# Fitting a minibinder to the oxidoreductase ResA

How can a small protein cover exposed hydrophobic side chains while accommodating the charges around them? That is the problem at this site on ResA, a thiol-disulfide oxidoreductase from Alteromonadaceae, where greasy loop and helix residues lie among acidic and basic ones.

Target: MIFISSLAHAAEPDAPTKAKLKMAPQWSLFDAQGNEVKSSDFKGKPLVIHFWATWCPYCKKLQPGLDKLYKKYQAQGLQMIAISSLEEEDAKPQEELTARGISFKTLINGDKVGMEKFFVSGTPTTFFINAQGQVVVATRLSDPNDPRLEQVVKSLLPN

Starting 65-residue binder: QEFDIDEQYAAFREMLRELEEEVDLSDHAELRRQTKAKLKARGLEGYFPTNPELVLRLIELVKKQ

Folding the sequences together gives this model.
């Protein structure tokens, strides 16, 4: 059976490699205080990007789980940032994260970046990006306790 | 376990095209009703906005691509 890969060449060509991962797009956005944050600020560091909106109940469910991972691994270089998009005019996404005790910050007005560069069609959508700037996983998982979230985060970190 | 973002984007664009074809976009109450119905039919409630102004912004963003 070729599945065991004992046959010549059947299992080796085209096996997934790190080189087949897509590069994350370049972007620039602002936080709620008006500070510019660019994708280039995270160069060489593992990055989790969480796309969300204040009206999204599944985002609110997920955020404490992401925050736990951020707190656990930030000393090992893990970067984490949210991007709020598709908000109503009076939305206050940073205040909502702060009020819930979430320690990573959110960028705002992410509609164009999310739709046009990341092709985000719904929330939550979370991108896991390695230190080389490649998207390892993009997921709409919303269970804050899903073990796959930590498994992916650990895969981004140095040995 | 991985999410196929490209497939979801295609399905979402199709939903927005249906709304634009079937609904008078100036009728915000009807746009909200039809958006909710289409999301429910797809099992996507809570993942996408239903506010008509946001839906209209999404329609415009998709057209620019």
């Amino acid at each position: 059976m070729i599945f065991i890969s004992s046959l010549a060449h059947a299992a080796e060509p085209d096996a997934p490699t790190k080189a087949k991962l897509k590069m994350a797009p370049q972007w620039s956005l602002f936080d709620a205080q008006g500070n510019e944050v660019k994708s280039s600020d995270f160069k060489g560091k593992p990055l989790v990007i969480h796309f969300w909106a204040t009206w999204c109940p599944y985002c609110k469910k997920l955020q404490p789980g992401l925050d736990k991972l951020y707190k656990k691994y930030q000393a090992q270089g893990l970067q984490m940032i949210a991007i709020s998009s598709l908000e109503e005019e009076d939305a206050k996404p940073q205040e909502e994260l702060t009020a819930r005790g979430i320690s990573f910050k959110t960028l705002i007005n992410g509609d164009k970046v999310g739709m046009e560069k990341f092709f985000v069609s719904g929330t939550p959508t979370t991108f896991f990006i390695n230190a080389q700037g490649q998207v390892v996983v993009a997921t709409r998982l919303s269970d804050p306790n899903d073990p796959r979230l930590e498994q992916v985060v650990k895969s981004l970190l140095p040995n | 376990q991985e999410f196929d973002i490209d497939e979801q984007y295609a399905a979402f664009r199709e939903m927005l095209r249906e709304l634009e074809e079937e609904v008078d976009l100036s009728d915000h109450a009807e746009l909200r009703r039809q958006t909710k119905a289409k999301l429910k039919a797809r099992g996507l409630e809570g993942y996408f906005p239903t506010n008509p102004e946001l839906v209209l912004r999404l329609i415009e963003l998709v057209k620019k691509q």

Every structure and outcome here is computed, with nothing measured at the bench. Each round mutates the template, the best design so far. Mutated residues belong to the binder, and the partners they touch belong to the target.

## Round 1: F3E

Phe3, in helix 1, rests against Thr139 and Arg140. How does F3E stack up against the template?

Prediction: Behind it. Glu3 finds no lasting partner. Binder Tyr9 gains contact with Ser121, while binder Leu61 loses Asp111. Removing the aromatic ring may be the cost.

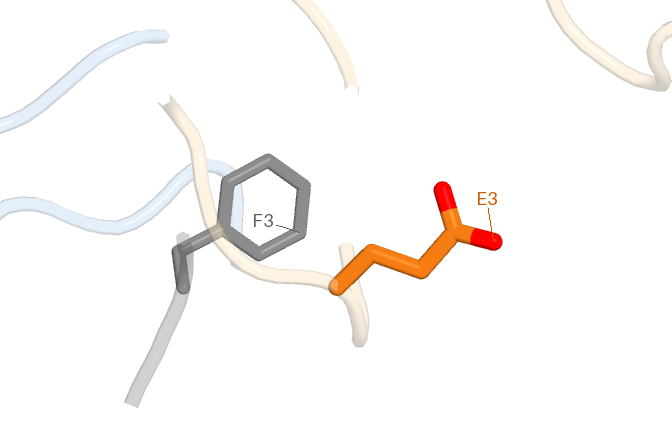
F3E overlaid on the new pose, with the old side chain gray and the new orange; target residues, blue in close-ups, are too distant to appear. The close-ups each come from a single predicted structure, whose polar contacts are dashed; a bond that most other predictions lack is treated as absent in the text.

## Round 2: P49Y

Pro49, in a loop, lies against Trp55 and Leu86. Does P49Y improve binding, or is it a liability?

Prediction: It's a liability. The variant cannot be placed reliably, so its contacts are unknown. Proline's compact, rigid ring may shape this loop.

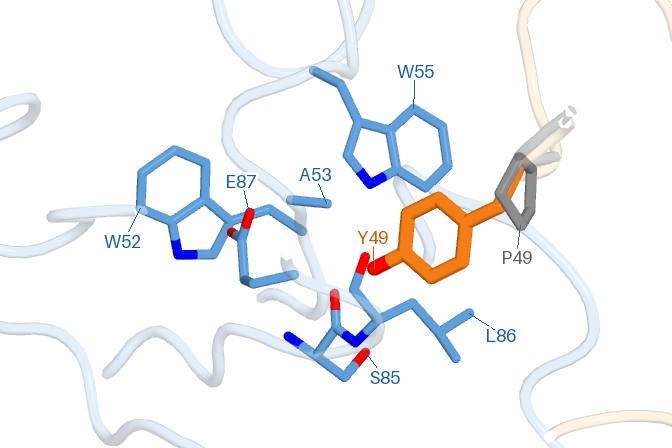
P49Y laid onto the earlier pose, near target Trp55 and Leu86.

## Round 3: Y47R

Loop residue Tyr47 touches Tyr58 and Pro124 and shares a backbone hydrogen bond with Thr123. Would Y47R be expected to raise or lower binding?

Prediction: Raise it, most likely. Arg47 retains Tyr58 and the backbone bond, and adds hydrogen bonds to Ser142 and the Arg140 backbone. Binder Glu2 also engages Thr139, Arg140 and Leu141. Arginine's reach and multiple donors probably suit this polar patch. Y47R enters the template.

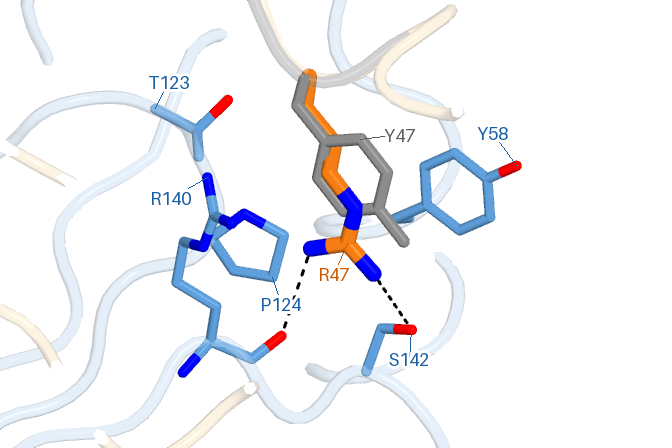
Y47R with target Tyr58, Thr123, Arg140 and Ser142.

## Round 4: L58K

Leu58, in helix 3, sits against Leu86 and Met115. How does L58K look for binding?

Prediction: Very poor; binding deteriorates sharply. Lys58 keeps both partners and hydrogen-bonds to the Val120 backbone, but binder Glu2 loses its backbone bonds to the target. One new bond probably cannot pay for placing a charge among hydrophobic residues.

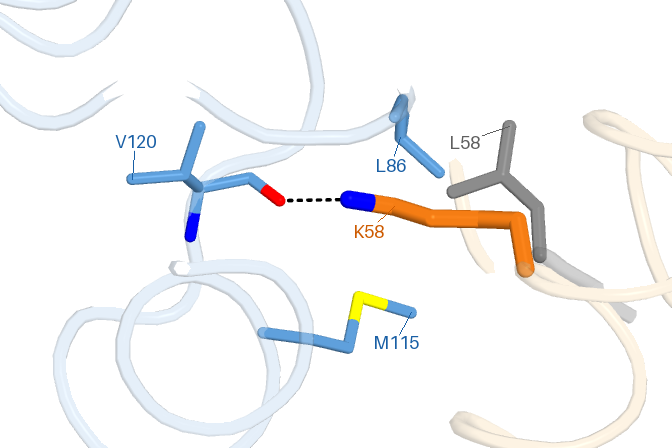
L58K with target Leu86, Met115 and Val120.

## Round 5: D6K

Asp6, in helix 1, forms a salt bridge with Lys22. What does D6K do to complex formation?

Prediction: Complex formation is favored. Lys6 brings a like charge near Lys22, but it touches Phe119, as does binder Ile5. Binder Glu2 loses its round 3 contacts. Lysine's long hydrocarbon stem against the ring may be worth more than the salt bridge. D6K joins Y47R in the template.

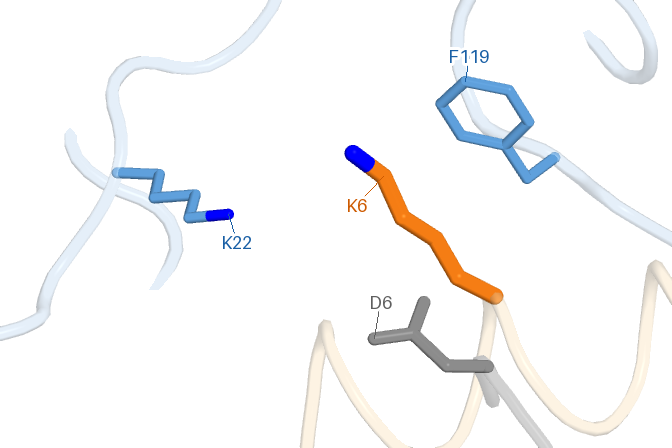
D6K with target Lys22 and Phe119.

## Round 6: E2Q

Glu2, in helix 1, now leans on Lys22. Would E2Q make the binder hold its target any differently?

Prediction: No, essentially no differently. Gln2 only grazes target Ile4, suggesting that the negative charge contributes little. The template keeps Glu2.

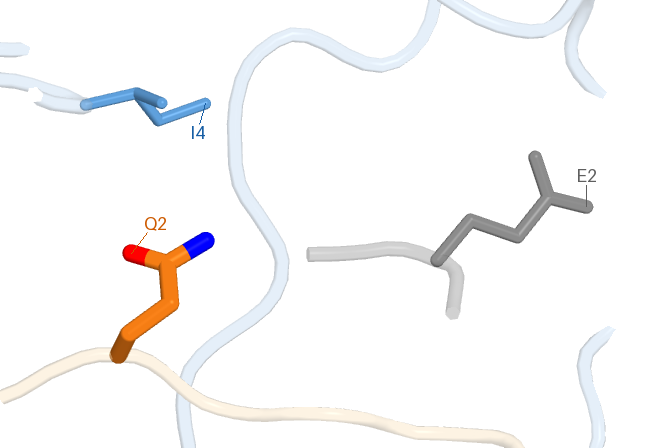
E2Q overlaid on the new pose, with target Ile4.

## Round 7: P49L

Pro49 still meets Trp55 and Leu86. How does P49L compare with the template?

Prediction: Far behind it. As with tyrosine, no dependable binding pose emerges. Hydrophobicity alone seems insufficient, pointing to proline's shape or backbone constraint.

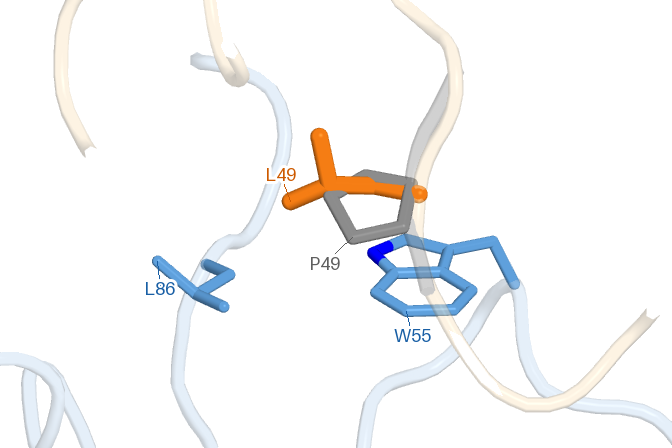
P49L with target Trp55 and Leu86.

## Round 8: E2Y

Glu2 lies beside Lys22. Is E2Y a help or a liability?

Prediction: A liability. Tyr2 touches Val137 instead, and binder Phe3 meets Arg140. These contacts don't explain the loss, though the ring may be harder to accommodate than glutamate or glutamine.

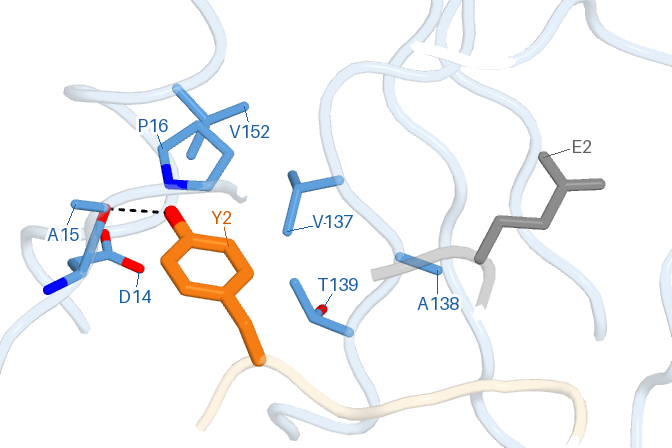
E2Y overlaid on the new pose, near target Val137, Ala138 and Thr139.

## Round 9: L58F

Leu58 contacts Leu86 and Met115. Should L58F raise or lower binding?

Prediction: Lower it, and by a lot. Phe58 keeps both partners and adds Ser121, but binder Tyr9 loses Val120 and binder Phe12 loses Met115. The ring probably crowds its neighbors. Together with L58K, this suggests that both size and nonpolar character matter here.

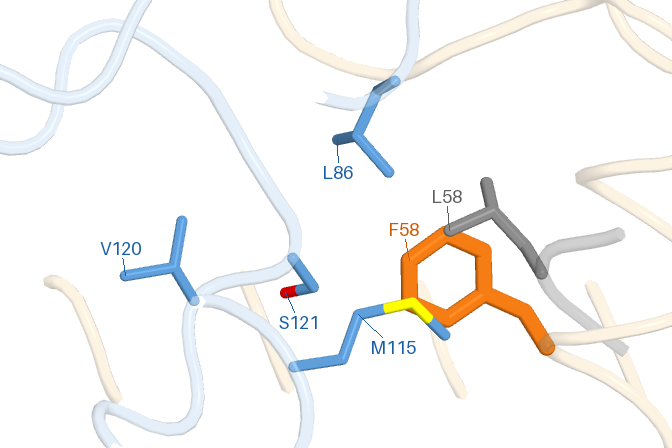
L58F with target Leu86, Met115, Val120 and Ser121.

## Round 10: L54D

Leu54, in helix 3, lies across Leu86, Glu87 and Glu88. What is the outlook for L54D?

Prediction: Very poor; binding falls steeply. Asp54 sits near the like charges of Glu88 and Asp111. Binder Lys6, Gln8 and Tyr9 also lose contacts with Phe119, Arg140 and Val120, respectively. Repulsion probably compounds the loss of hydrophobic cover.

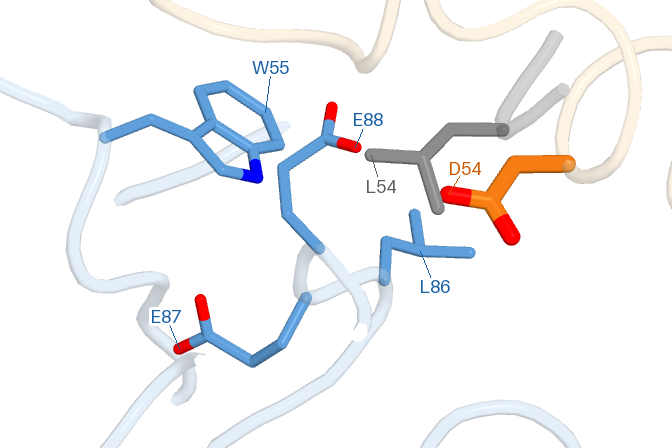
L54D with target Leu86, Glu87 and Glu88.

## Round 11: F3Y

In the present template, Phe3 has no persistent partner. How does F3Y affect complex formation?

Prediction: It leaves it about unchanged. Tyr3 also lacks a stable contact, so its hydroxyl apparently adds nothing. Phe3 stays.

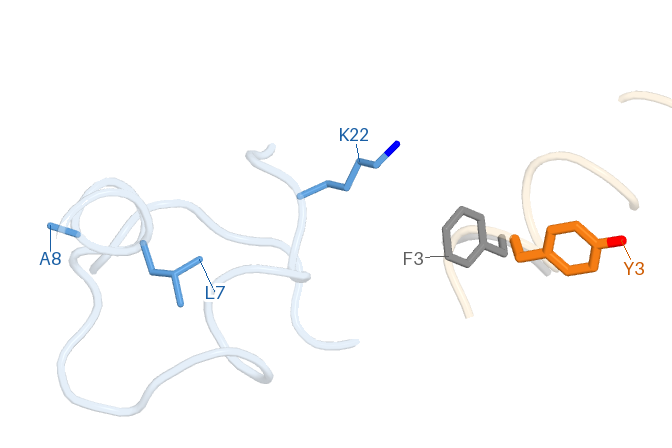
F3Y with target Leu7, Ala8 and Lys22.

## Round 12: F3L

Phe3 remains without a regular contact. Would F3L bind any differently?

Prediction: Yes, more weakly. Leu3 has no lasting partner either, so contacts offer no explanation. Across the three substitutions, an aromatic ring appears preferred, perhaps for its effect on the binder itself.

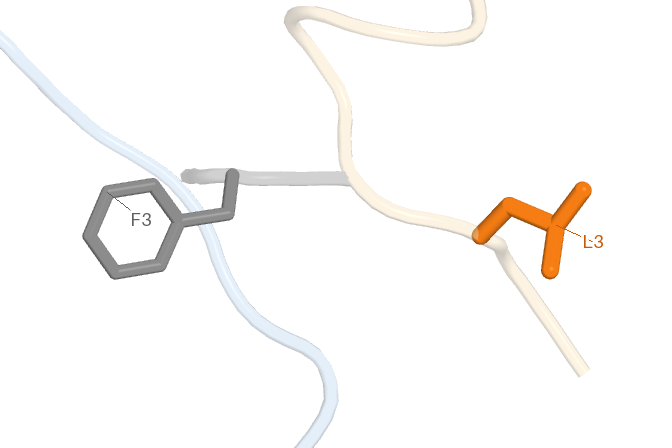
F3L overlaid on the new pose, with no target residue close enough to draw.

## Round 13: K6P

Lys6 rests on Phe119, close to Lys22. Where does K6P stand against the template?

Prediction: Far behind. Pro6 removes the like-charge pairing but loses Phe119. Lacking a backbone NH, proline probably also distorts helix 1.

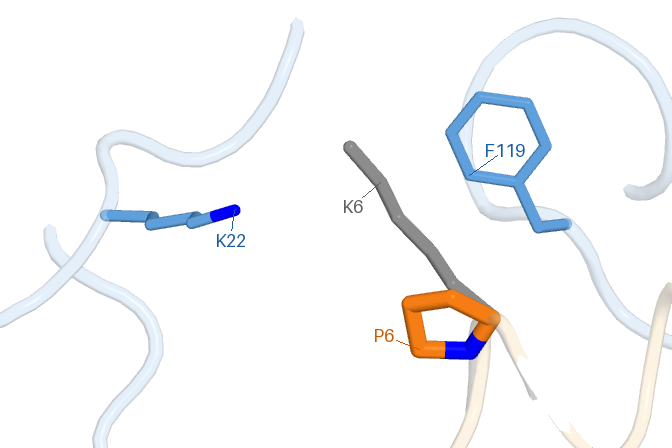
K6P with target Lys22 and Phe119.

## Round 14: I5N

Ile5, in helix 1, nestles against Phe119 and Ala138. Does I5N help or hinder binding?

Prediction: It hinders it. Asn5 keeps Phe119 and hydrogen-bonds to the Phe118 backbone but loses Ala138, while binder Phe3 picks up Val135. A polar amide seems a poor substitute for isoleucine on this greasy surface.

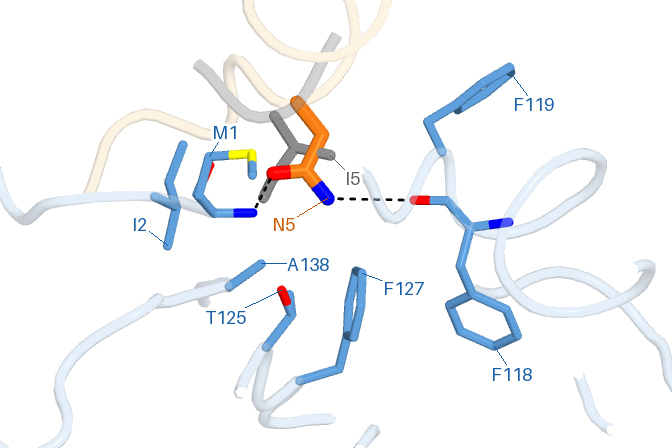
I5N with target Phe118, Phe119, Phe127 and Ala138.

## Round 15: R57K

Arg57, in helix 3, forms a salt bridge with Asp111. Is R57K likely to raise or lower binding?

Prediction: Neither; binding stays about level. Lys57 lies against Asp111 and preserves the bridge, so either positive group seems to serve. The template retains Arg57.

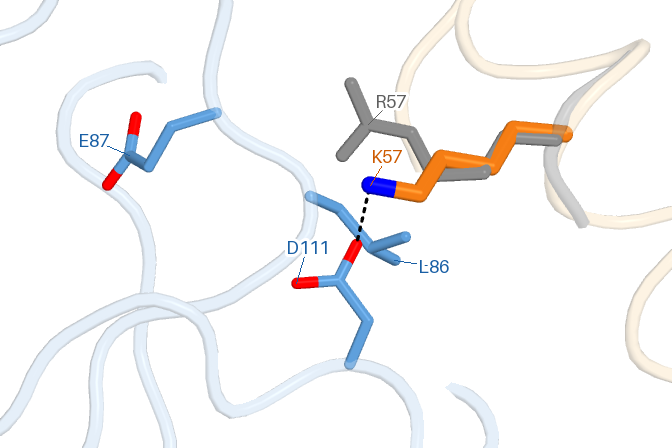
R57K with target Leu86, Glu87 and Asp111.

## Round 16: F48I

Loop residue Phe48 presses against Ser121 and Gly122. How does F48I look for binding?

Prediction: Promising; binding improves. Ile48 merely brushes Trp55, Ser121 and Gly122, so its contacts don't account for the gain. A smaller, branched side chain may let the loop settle more comfortably. F48I is carried forward.

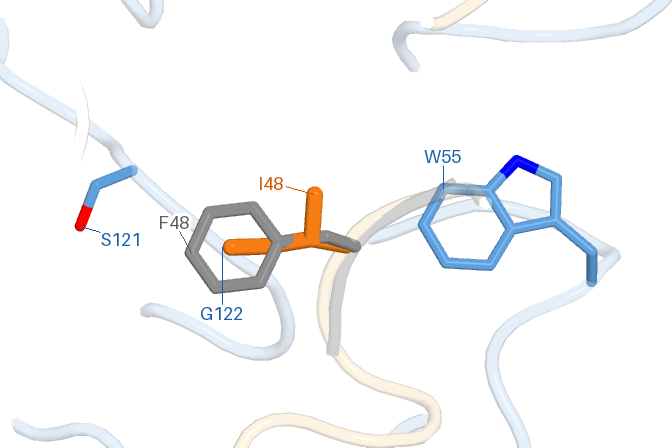
F48I with target Trp55, Ser121 and Gly122.

## Round 17: L61I

Leu61, in helix 3, touches Lys112 and Met115. What effect does L61I have on complex formation?

Prediction: Essentially none. Ile61 keeps both partners, suggesting that either branching pattern fits. Leu61 stays.

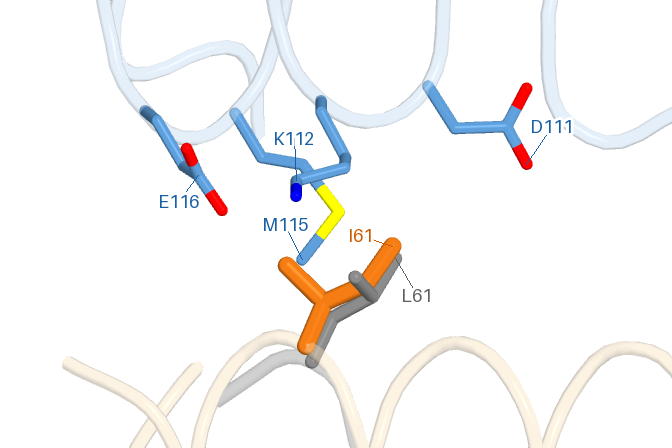
L61I with target Lys112 and Met115.

## The resulting design

The best design carries D6K + Y47R + F48I. It is predicted to bind far better than the starting binder, with a confidently modelled interface.

Final sequence: QEFDIKEQYAAFREMLRELEEEVDLSDHAELRRQTKAKLKARGLEGRIPTNPELVLRLIELVKKQ

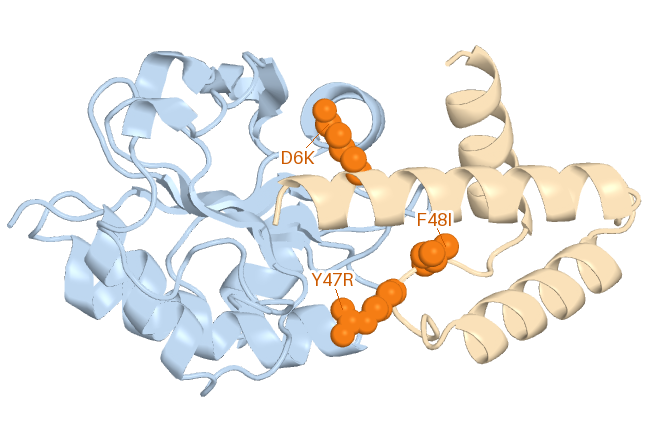
The final complex, target pale blue and binder pale orange, with the changed side chains as orange spheres.

## What this target wants

The predictions favor well-fitted hydrophobic cover over target Leu86, Met115 and Phe119. On the binder, that means leucine at 54 and 58, isoleucine at 5, and leucine or isoleucine at 61. Lysine at 6, which reaches Phe119, outperforms the salt-bridging aspartate. Binder Tyr9 and Phe12 also cover Met115, though neither was varied.

In the binder's loop, the predictions favor proline at 49 against target Trp55 and Leu86, isoleucine over phenylalanine at 48, and arginine at 47, hydrogen-bonded to the target backbone at Thr123 and Arg140. At 57, arginine or lysine pairs with target Asp111. Position 3 prefers an aromatic ring for unclear reasons, and position 2 accepts glutamate or glutamine but not tyrosine.

The changes predicted to cost most are lysine or phenylalanine at 58, aspartate at 54 beside the target's acidic residues, proline at 6, and leucine at 49. Tyrosine at 49 and asparagine at 5 are also disfavored. At this site, an added hydrogen bond does not appear to make up for lost hydrophobic fit.